A tyrosine on a strand of the target, a glutaredoxin family protein, is the landmark of this site, which also takes in a helical stretch, an aspartate and a short polar loop. The binder is a nanobody. All structures and outcomes here come from computation, and none from experiment.

Target sequence: MGHIIFYTQPNCSLCDDAKLQISFAQEDINIKVTEVNIQQDDVLNELYCLSVPVLIDKDTGETIQEGNIDFVTIINFFESKYE

Starting nanobody: DVQLVESGGGLVQPGGSLRLSCAASGFLDFLLQMGWFRQAPGKEREFIGAIHLFNGRTFYAVSVKGRFTISRDNSKNTLYLQMNSLRPEDTAVYYCAASPSFGEEERNYQYWGQGTLVTVSS

The two are predicted to dock like this:
């Protein structure tokens, strides 16, 4: 079972698109998603305000994808890791 | 918002042992790594070791490997540092730190406690 940290913020159309793409990936693979609003922590906002949406693999700290999120990329990331 | 509070420091004789605790509170689910640093008087802050919060893997600086052990209790959001075979050169303020990323350097950690003093002397 994979685990994604999803860095997001309100009023962000790319973030809304990313949420949909994540839900598509969840139809095909078993992944847990921790959604984090970066505006609620000054450190996170400084780190990610120019990058959101950002998907991080919690196990390895690797960036899965950022900006334009695609569910196929999410699936491929975890299939290459957990086959 | 993440808060870290260290405890358990004190005076101990050479060869002795001490266990430090770090209580973490706030929204912690995005953190990937927690660790320990120390700073002796007149020296720069030194990495001691860290634990990956998802898989439990630990890493140690060469200076403490075999003497210090990091563990945690997930139900209490508490990180521990067991220090054995203490030496006078282990005298320092010990800091707990946390990060949304991995690394062994001070700049890799964004959340810090206030520190707890450990003095090793006869």
């Amino acid at each position: 079972m994979g685990h994604i940290i999803f860095y997001t913020q309100p009023n962000c159309s790319l973030c809304d698109d990313a949420k949909l793409q994540i839900s598509f990936a969840q139809e095909d693979i078993n992944i847990k998603v921790t959604e984090v609003n970066i505006q609620q922590d000054d450190v996170l906002n400084e780190l990610y305000c120019l990058s959101v949406p950002v998907l991080i693999d919690k196990d390895t700290g690797e960036t899965i994808q950022e900006g334009n999120i695609d569910f196929v990329t999410i699936i491929n990331f975890f299939e290459s890791k957990y086959e | 918002d993440v808060q870290l509070v260290e405890s358990g420091g004190g005076l101990v004789q050479p060869g002795g042992s001490l266990r430090l605790s770090c209580a973490a509170s706030g929204f912690l689910d995005f953190l990937l790594q927690m660790g320990w640093f120390r700073q002796a008087p007149g020296k720069e802050r030194e990495f001691i070791g860290a634990i990956h919060l998802f898989n439990g893997r630990t890493f140690y600086a060469v200076s403490v490997k075999g003497r210090f052990t990091i563990s945690r209790d997930n139900s209490k959001n508490t990180l521990y540092l067991q220090m054995n075979s203490l030496r006078p050169e282990d005298t320092a303020v010990y800091y707990c730190a946390a990060s949304p990323s991995f690394g062994e350097e001070e700049r890799n950690y964004q959340y810090w406690g206030q520190g707890t003093l450990v003095t090793v002397s006869s």

Numbering is sequential along each chain and follows no antibody scheme. In the starting model, the binder's Phe30 in CDR1 lies against the target's Tyr7, Ile5 and Leu44. From CDR3, Gln110 and Tyr111 meet the target's helical Val43, and Tyr111 hydrogen-bonds to its Asp41. All three CDRs reach the target loop running from Lys58 to Gly61. Each trial makes its changes on the best design so far, the incumbent.

Trial 1. Would F54D/P100E/Y111L leave the nanobody binding any differently from the starting design?

Result: Yes, far more weakly, by prediction. In the incumbent, Phe54 in CDR2 rests on the target's Lys58 and Asp59, Pro100 in CDR3 grazes its Tyr7 and Leu47, and Tyr111 bonds to its Asp41. The variant has no reliable pose. Losing two rings and adding two acids could each do harm, and the changes are dropped.

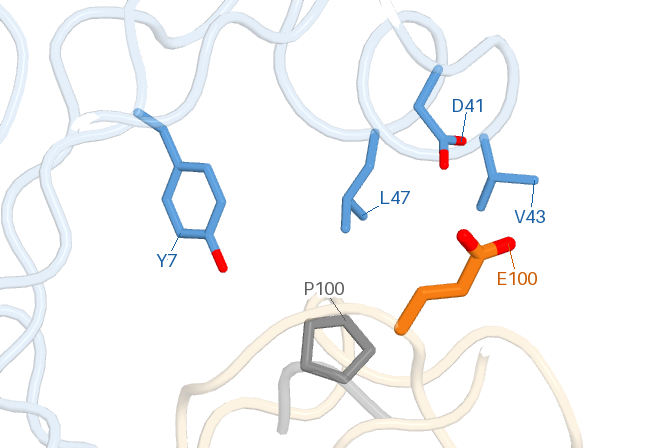
P100E is shown with the old side chain in gray, the new one in orange, and target residues Tyr7, Asp41, Val43 and Leu47 in blue. In every panel, a dashed line is a polar contact in that particular model; the text goes by what most predictions agree on, which may be fewer bonds.

Trial 2. If we swap in F30L/L32W, does the binder hold onto the target any differently?

Result: Yes, it is predicted to lose much of its hold. Both changes lie in CDR1. Leucine may cover the target's Ile5, Tyr7 and Leu44 less fully than Phe30 does, while tryptophan may crowd the spot where Leu32 meets the target's Lys58. No dependable complex emerges to check either idea, and the incumbent stays.

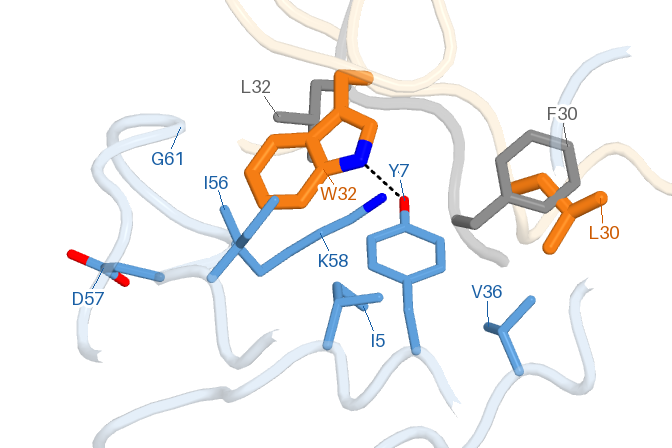
F30L/L32W is shown with target residues Ile5, Tyr7, Val36 and Lys58.

Trial 3. Does L32K/F102D disrupt the binder's association with the target?

Result: Yes, modelled association is severely disrupted. The incumbent, which stays, sets Leu32 against the target's Lys58, and Phe102 in CDR3 against its Thr60 and Gly61. The variant cannot be placed with confidence. Two nonpolar contacts give way to charges, and the new lysine may be repelled by the target's own.

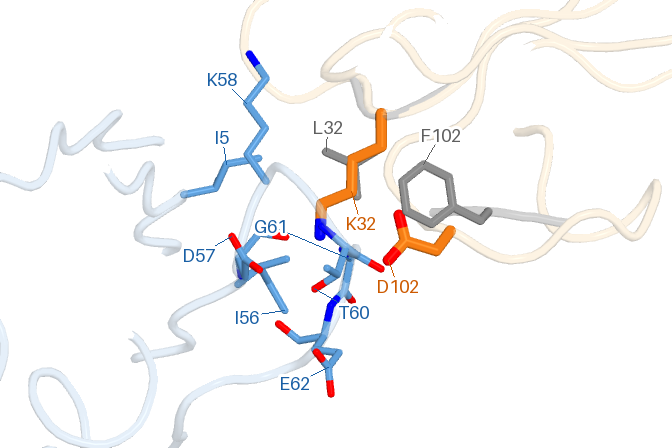
L32K/F102D is laid onto the incumbent's pose, near target residues Lys58, Thr60, Gly61 and Glu62.

Trial 4. Would F27Y/F30N leave the nanobody binding any differently from the incumbent?

Result: Yes, it is expected to bind far more weakly. Before the changes, Phe27 in CDR1 touches the target's Val36 and Phe30 covers the hydrophobic patch around its Tyr7. Afterwards the pose is uncertain. Small, polar asparagine is probably a poor cover for that patch, and neither change is kept.

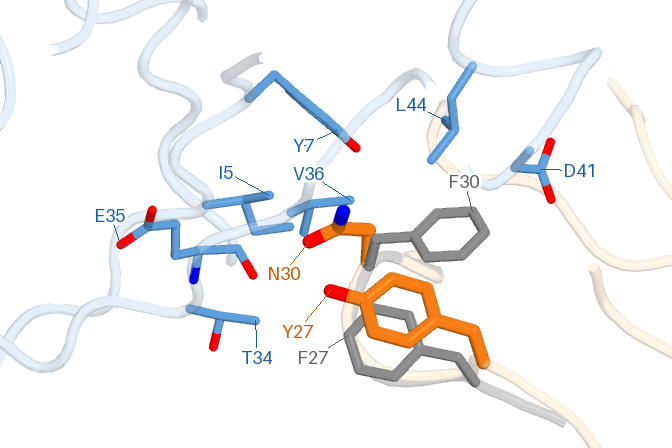
F27Y/F30N is laid onto the incumbent's pose, near target residues Ile5, Tyr7, Val36 and Leu44.

Trial 5. With F27Y/D29S swapped in, does the binder hold on any differently?

Result: Not really; the predicted hold is about the same. Tyr27 keeps the contact with the target's Val36, reaches its Gln40 and hydrogen-bonds to its Asn37 backbone. Ser29, also in CDR1, only skims the surface and lacks the backbone hydrogen bond between Asp29 and the target's Lys58. Gains and losses may cancel, and the incumbent stays. Tolerance of Tyr27 here points to F30N as the likelier problem in trial 4.

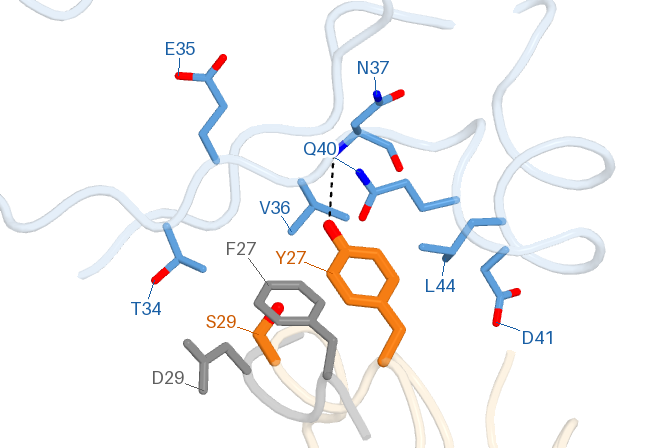
F27Y/D29S is shown with target residues Thr34, Val36, Asn37 and Gln40.

Trial 6. Does F30R/P100L disrupt association with the target?

Result: Yes, computed association suffers greatly. The ring of Phe30 and the light touch of Pro100, both at the target's Tyr7, are replaced, and no trustworthy pose remains. Burying arginine's charge on a hydrophobic patch is a plausible cost, though leucine may contribute. The incumbent stands.

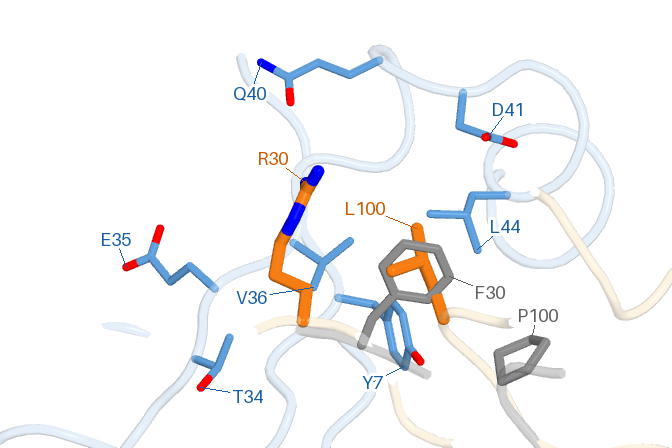
F30R/P100L is shown with target residues Tyr7, Val36, Asp41 and Leu44.

Trial 7. Would L31Q/Y111L leave the nanobody binding any differently?

Result: Yes, far more weakly in the prediction. Leu31 in CDR1 only brushes the target's Lys58, whereas Tyr111 lies against its Asp41 and Val43. Leucine has no hydroxyl to offer the aspartate, making Y111L the stronger suspect, but the variant yields no clear pose to confirm this. Both changes are dropped.

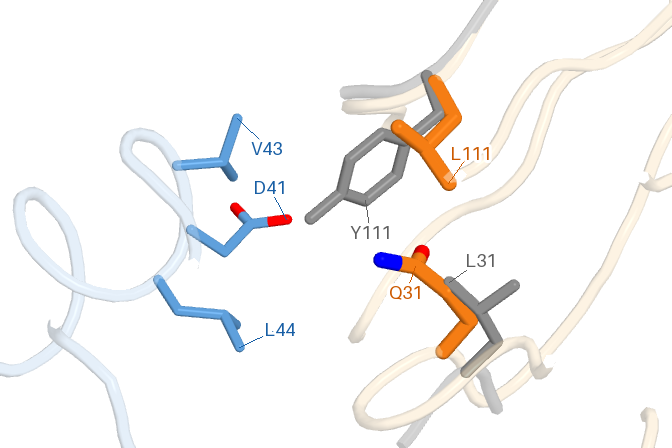
L31Q/Y111L is laid onto the incumbent's pose, with target residues Asp41, Val43 and Leu44.

Trial 8. If we swap in F102K/Q110N, does the binder hold on any differently?

Result: Yes, it is predicted to hold on better. Lys102 keeps the phenylalanine's contact with the target's Gly61 and adds a hydrogen bond to its Thr60 backbone. Asn110 meets the target's Val43 as glutamine does. The binder's Leu32 also reaches Gly61, and its Phe54 trades Lys58 for Thr60 along the target loop. A flexible hydrogen-bond donor may suit this loop, although neither change is tested alone. This variant becomes the incumbent.

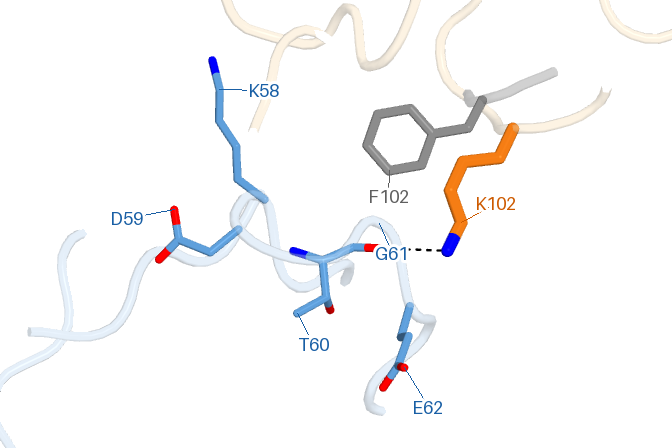
F102K is shown with target residues Lys58 through Glu62.

Trial 9. Does F30S/P100S disrupt the binder's association with the target?

Result: Yes, predicted association is badly disrupted. In the incumbent, Phe30 and Pro100 both lean on the target's helical Leu44. Two serines would probably leave that leucine and its nonpolar neighbours poorly covered. The variant finds no convincing pose and is set aside.

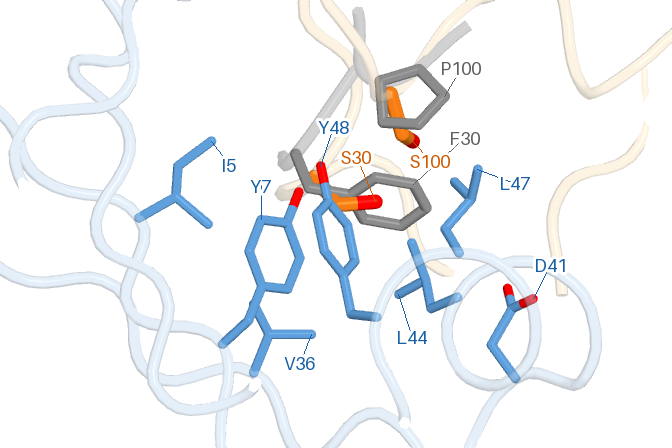
F30S/P100S is shown with target residues Ile5, Tyr7, Leu44 and Leu47.

Trial 10. Would F27V/F54Y leave the nanobody binding any differently from the incumbent?

Result: Yes, more weakly, as modelled. Phe27 reaches the target's Val36, but Val27 makes no lasting contact, and the binder's Phe30 picks up Val36 instead. Tyr54 lies on the target's Lys58 and Asp59, where Phe54 meets Asp59 and Thr60. Shorter reach at position 27 may explain the decline. The incumbent stays.

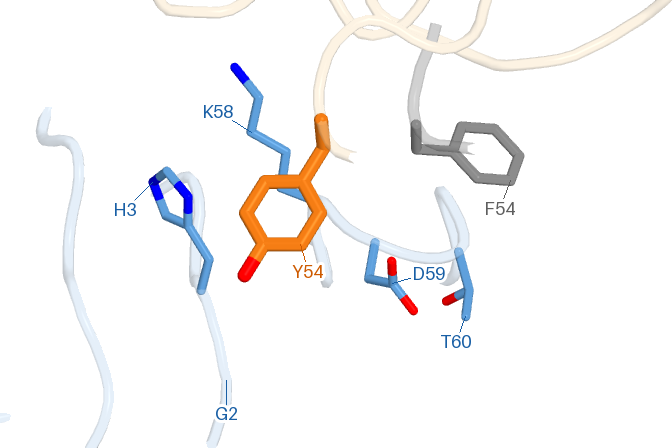
F54Y is shown with target residues His3, Lys58, Asp59 and Thr60.

Trial 11. With P100W/Y111L swapped in, does the binder hold on any differently?

Result: Yes, its computed hold falls sharply. Tryptophan may be too bulky where Pro100 meets the target's Leu44, and leucine cannot reproduce the side-chain bond from Tyr111 to the target's Asp41. The pose is unresolved and the incumbent stays. Y111L has now accompanied three large losses, always alongside other changes.

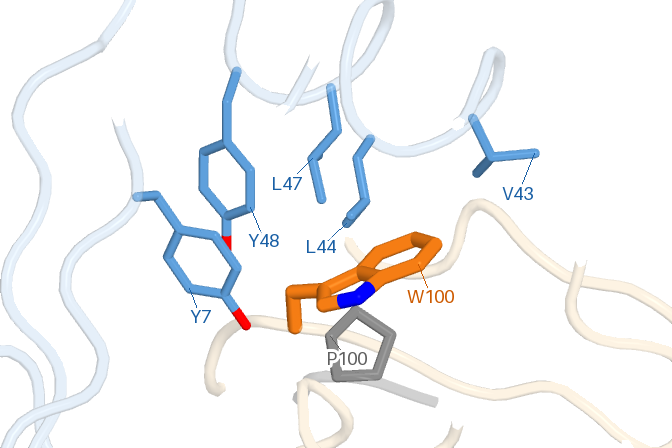
P100W is shown with target residues Tyr7, Leu44, Leu47 and Tyr48.

Trial 12. Does F30Y/P100I disrupt association with the target?

Result: Yes, association is predicted to weaken. Tyr30 keeps the phenylalanine's contacts, adds the target's Val36 and hydrogen-bonds to its Asp41. Ile100 retains the target's Leu44 and adds its Tyr48. However, the binder's Leu32, Phe54 and Lys102 lose packing at Thr60 or Gly61 of the target loop, even as Lys102 gains a bond to the Asp59 backbone there. The losses may outweigh the gains, and the incumbent stands.

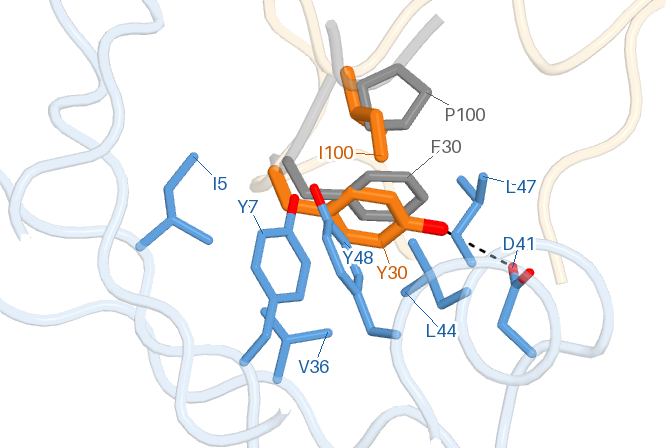
F30Y/P100I is shown with target residues Tyr7, Val36, Asp41, Leu44 and Tyr48.

Trial 13. Would F30Y/H52D leave the nanobody binding any differently?

Result: Yes, more strongly, by prediction. Tyr30 again covers the hydrophobic patch while adding the target's Val36 and a hydrogen bond to its Asp41. In CDR2, His52 has no steady contact, and Asp52 just grazes the target's Asp59. The binder's Leu31 gains a backbone hydrogen bond with the target's Lys58, and Phe54 gains its His3 and Lys58, although some contacts with its Thr60 and Gly61 go. The contrast with trial 12 suggests that the accompanying change matters: P100I may hurt, H52D may help, or both. F30Y/H52D is carried forward.

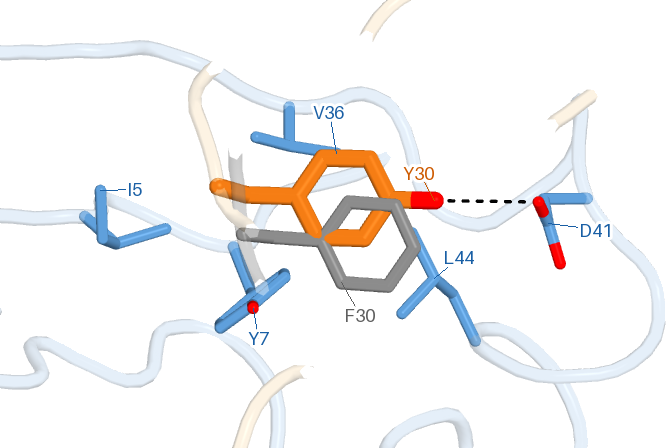
F30Y is shown with target residues Ile5, Tyr7, Val36, Asp41 and Leu44.

Trial 14. If we swap in Y30I/K102Y, does the binder hold on any differently?

Result: Yes, it is expected to hold on far less well. Isoleucine lacks both the ring that covers the target's patch and the hydroxyl for its Asp41. Replacing Lys102 also removes a residue that now bonds to the target's Asp59 backbone and touches its Thr60. Either loss could matter, and no credible pose emerges. The incumbent stays.

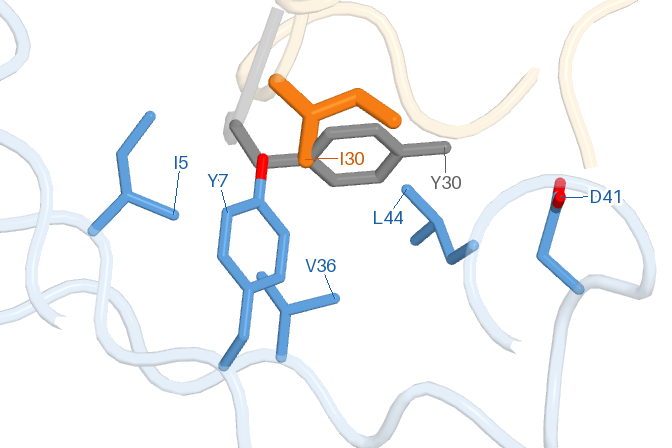
Y30I is shown with target residues Ile5, Tyr7, Val36, Asp41 and Leu44.

Trial 15. Does R57S/P100V/E104T disrupt the binder's association with the target?

Result: No, predicted association is promoted. Like proline, Val100 lightly touches the target's Tyr7 and Leu47, and it also brushes its Leu44 and Tyr48. Binder positions 57 in CDR2 and 104 in CDR3 make no stable target contact before or after. A compact nonpolar side chain may fit well beside the helix, but such faint contacts do not really explain the gain. All three changes are carried forward.

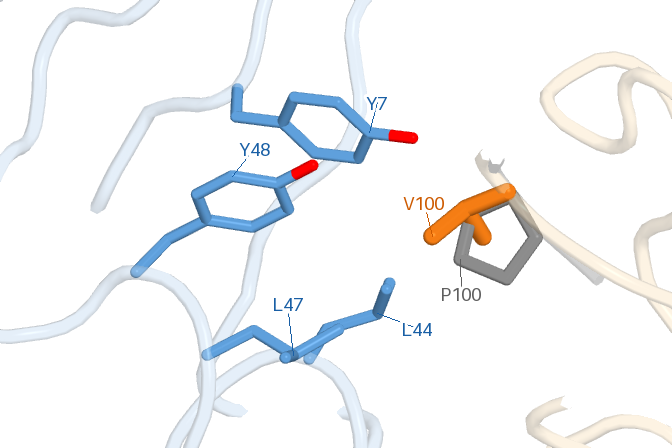
P100V is shown with target residues Tyr7, Leu44, Leu47 and Tyr48.

Trial 16. Would F54K/K102L leave the nanobody binding any differently from the incumbent?

Result: Yes, far more weakly in the model. Lys54 forms a salt bridge with the target's Asp59 but gives up the ring's contacts with its His3 and Lys58. Leu102 scarcely reaches the target's Thr60, losing the lysine's packing and its bond to the Asp59 backbone. The binder's Leu31 also loses its backbone bond to the target's Lys58. One salt bridge apparently cannot repay these losses, and the incumbent stays.

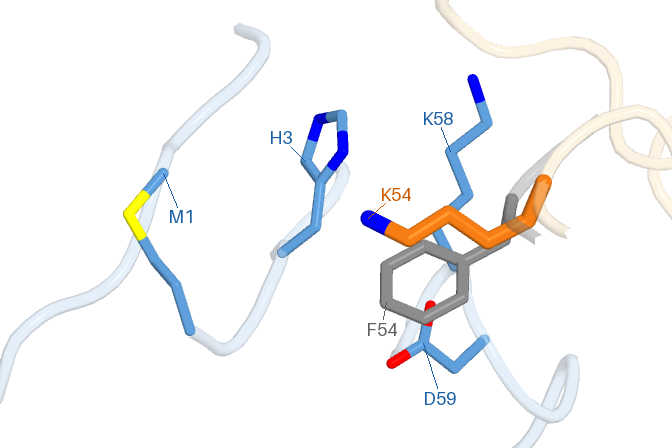
F54K is shown with target residues Met1, His3, Lys58 and Asp59.

The best design overall is the variant from trial 15. It carries F30Y/H52D/R57S/P100V/F102K/E104T/Q110N, has a confidently modelled interface, and is predicted to bind far better than the start.

Final nanobody: DVQLVESGGGLVQPGGSLRLSCAASGFLDYLLQMGWFRQAPGKEREFIGAIDLFNGSTFYAVSVKGRFTISRDNSKNTLYLQMNSLRPEDTAVYYCAASVSKGTEERNYNYWGQGTLVTVSS

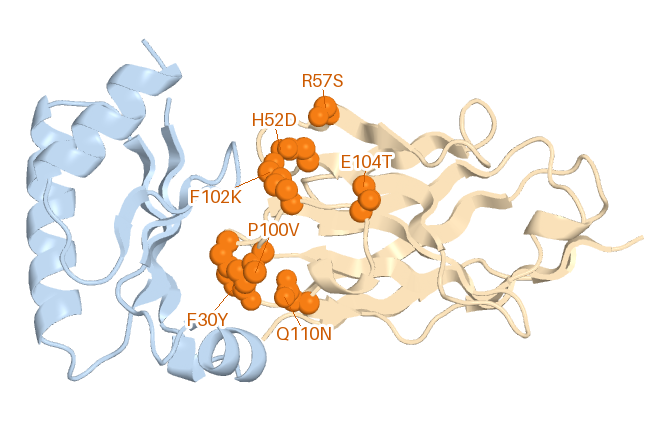
The whole final complex is shown with the target in pale blue, the binder in pale orange, and side chains that differ from the start as orange spheres.

Against this target, the predictions favor an aromatic ring at binder position 30, covering the target's Ile5, Tyr7 and Leu44. Tyrosine there also reaches its Val36 and Asp41. They favor keeping the binder's Tyr111 as another partner for that aspartate, with Asn110 joining it on the target's Val43. Along the target's Lys58 to Gly61 loop, the favored binder offers phenylalanine at 54, leucine at 32, a hydrogen-bonding lysine at 102, and backbone hydrogen bonds involving positions 29 and 31. At the margins, a ring at 27 and compact valine or proline at 100 appear suitable.

The predictions disfavor variants with a nonaromatic residue at binder position 30, leucine at 111, a charge at 54, or tryptophan or lysine at 32. Variants with aspartate, leucine or tyrosine at 102, or with serine or side chains larger than valine at 100, also fare poorly. Because every trial combines changes, these preferences are inferences. Together they favor a binder that covers the hydrophobic patch, bonds to the target's Asp41 and stays seated on the loop all at once.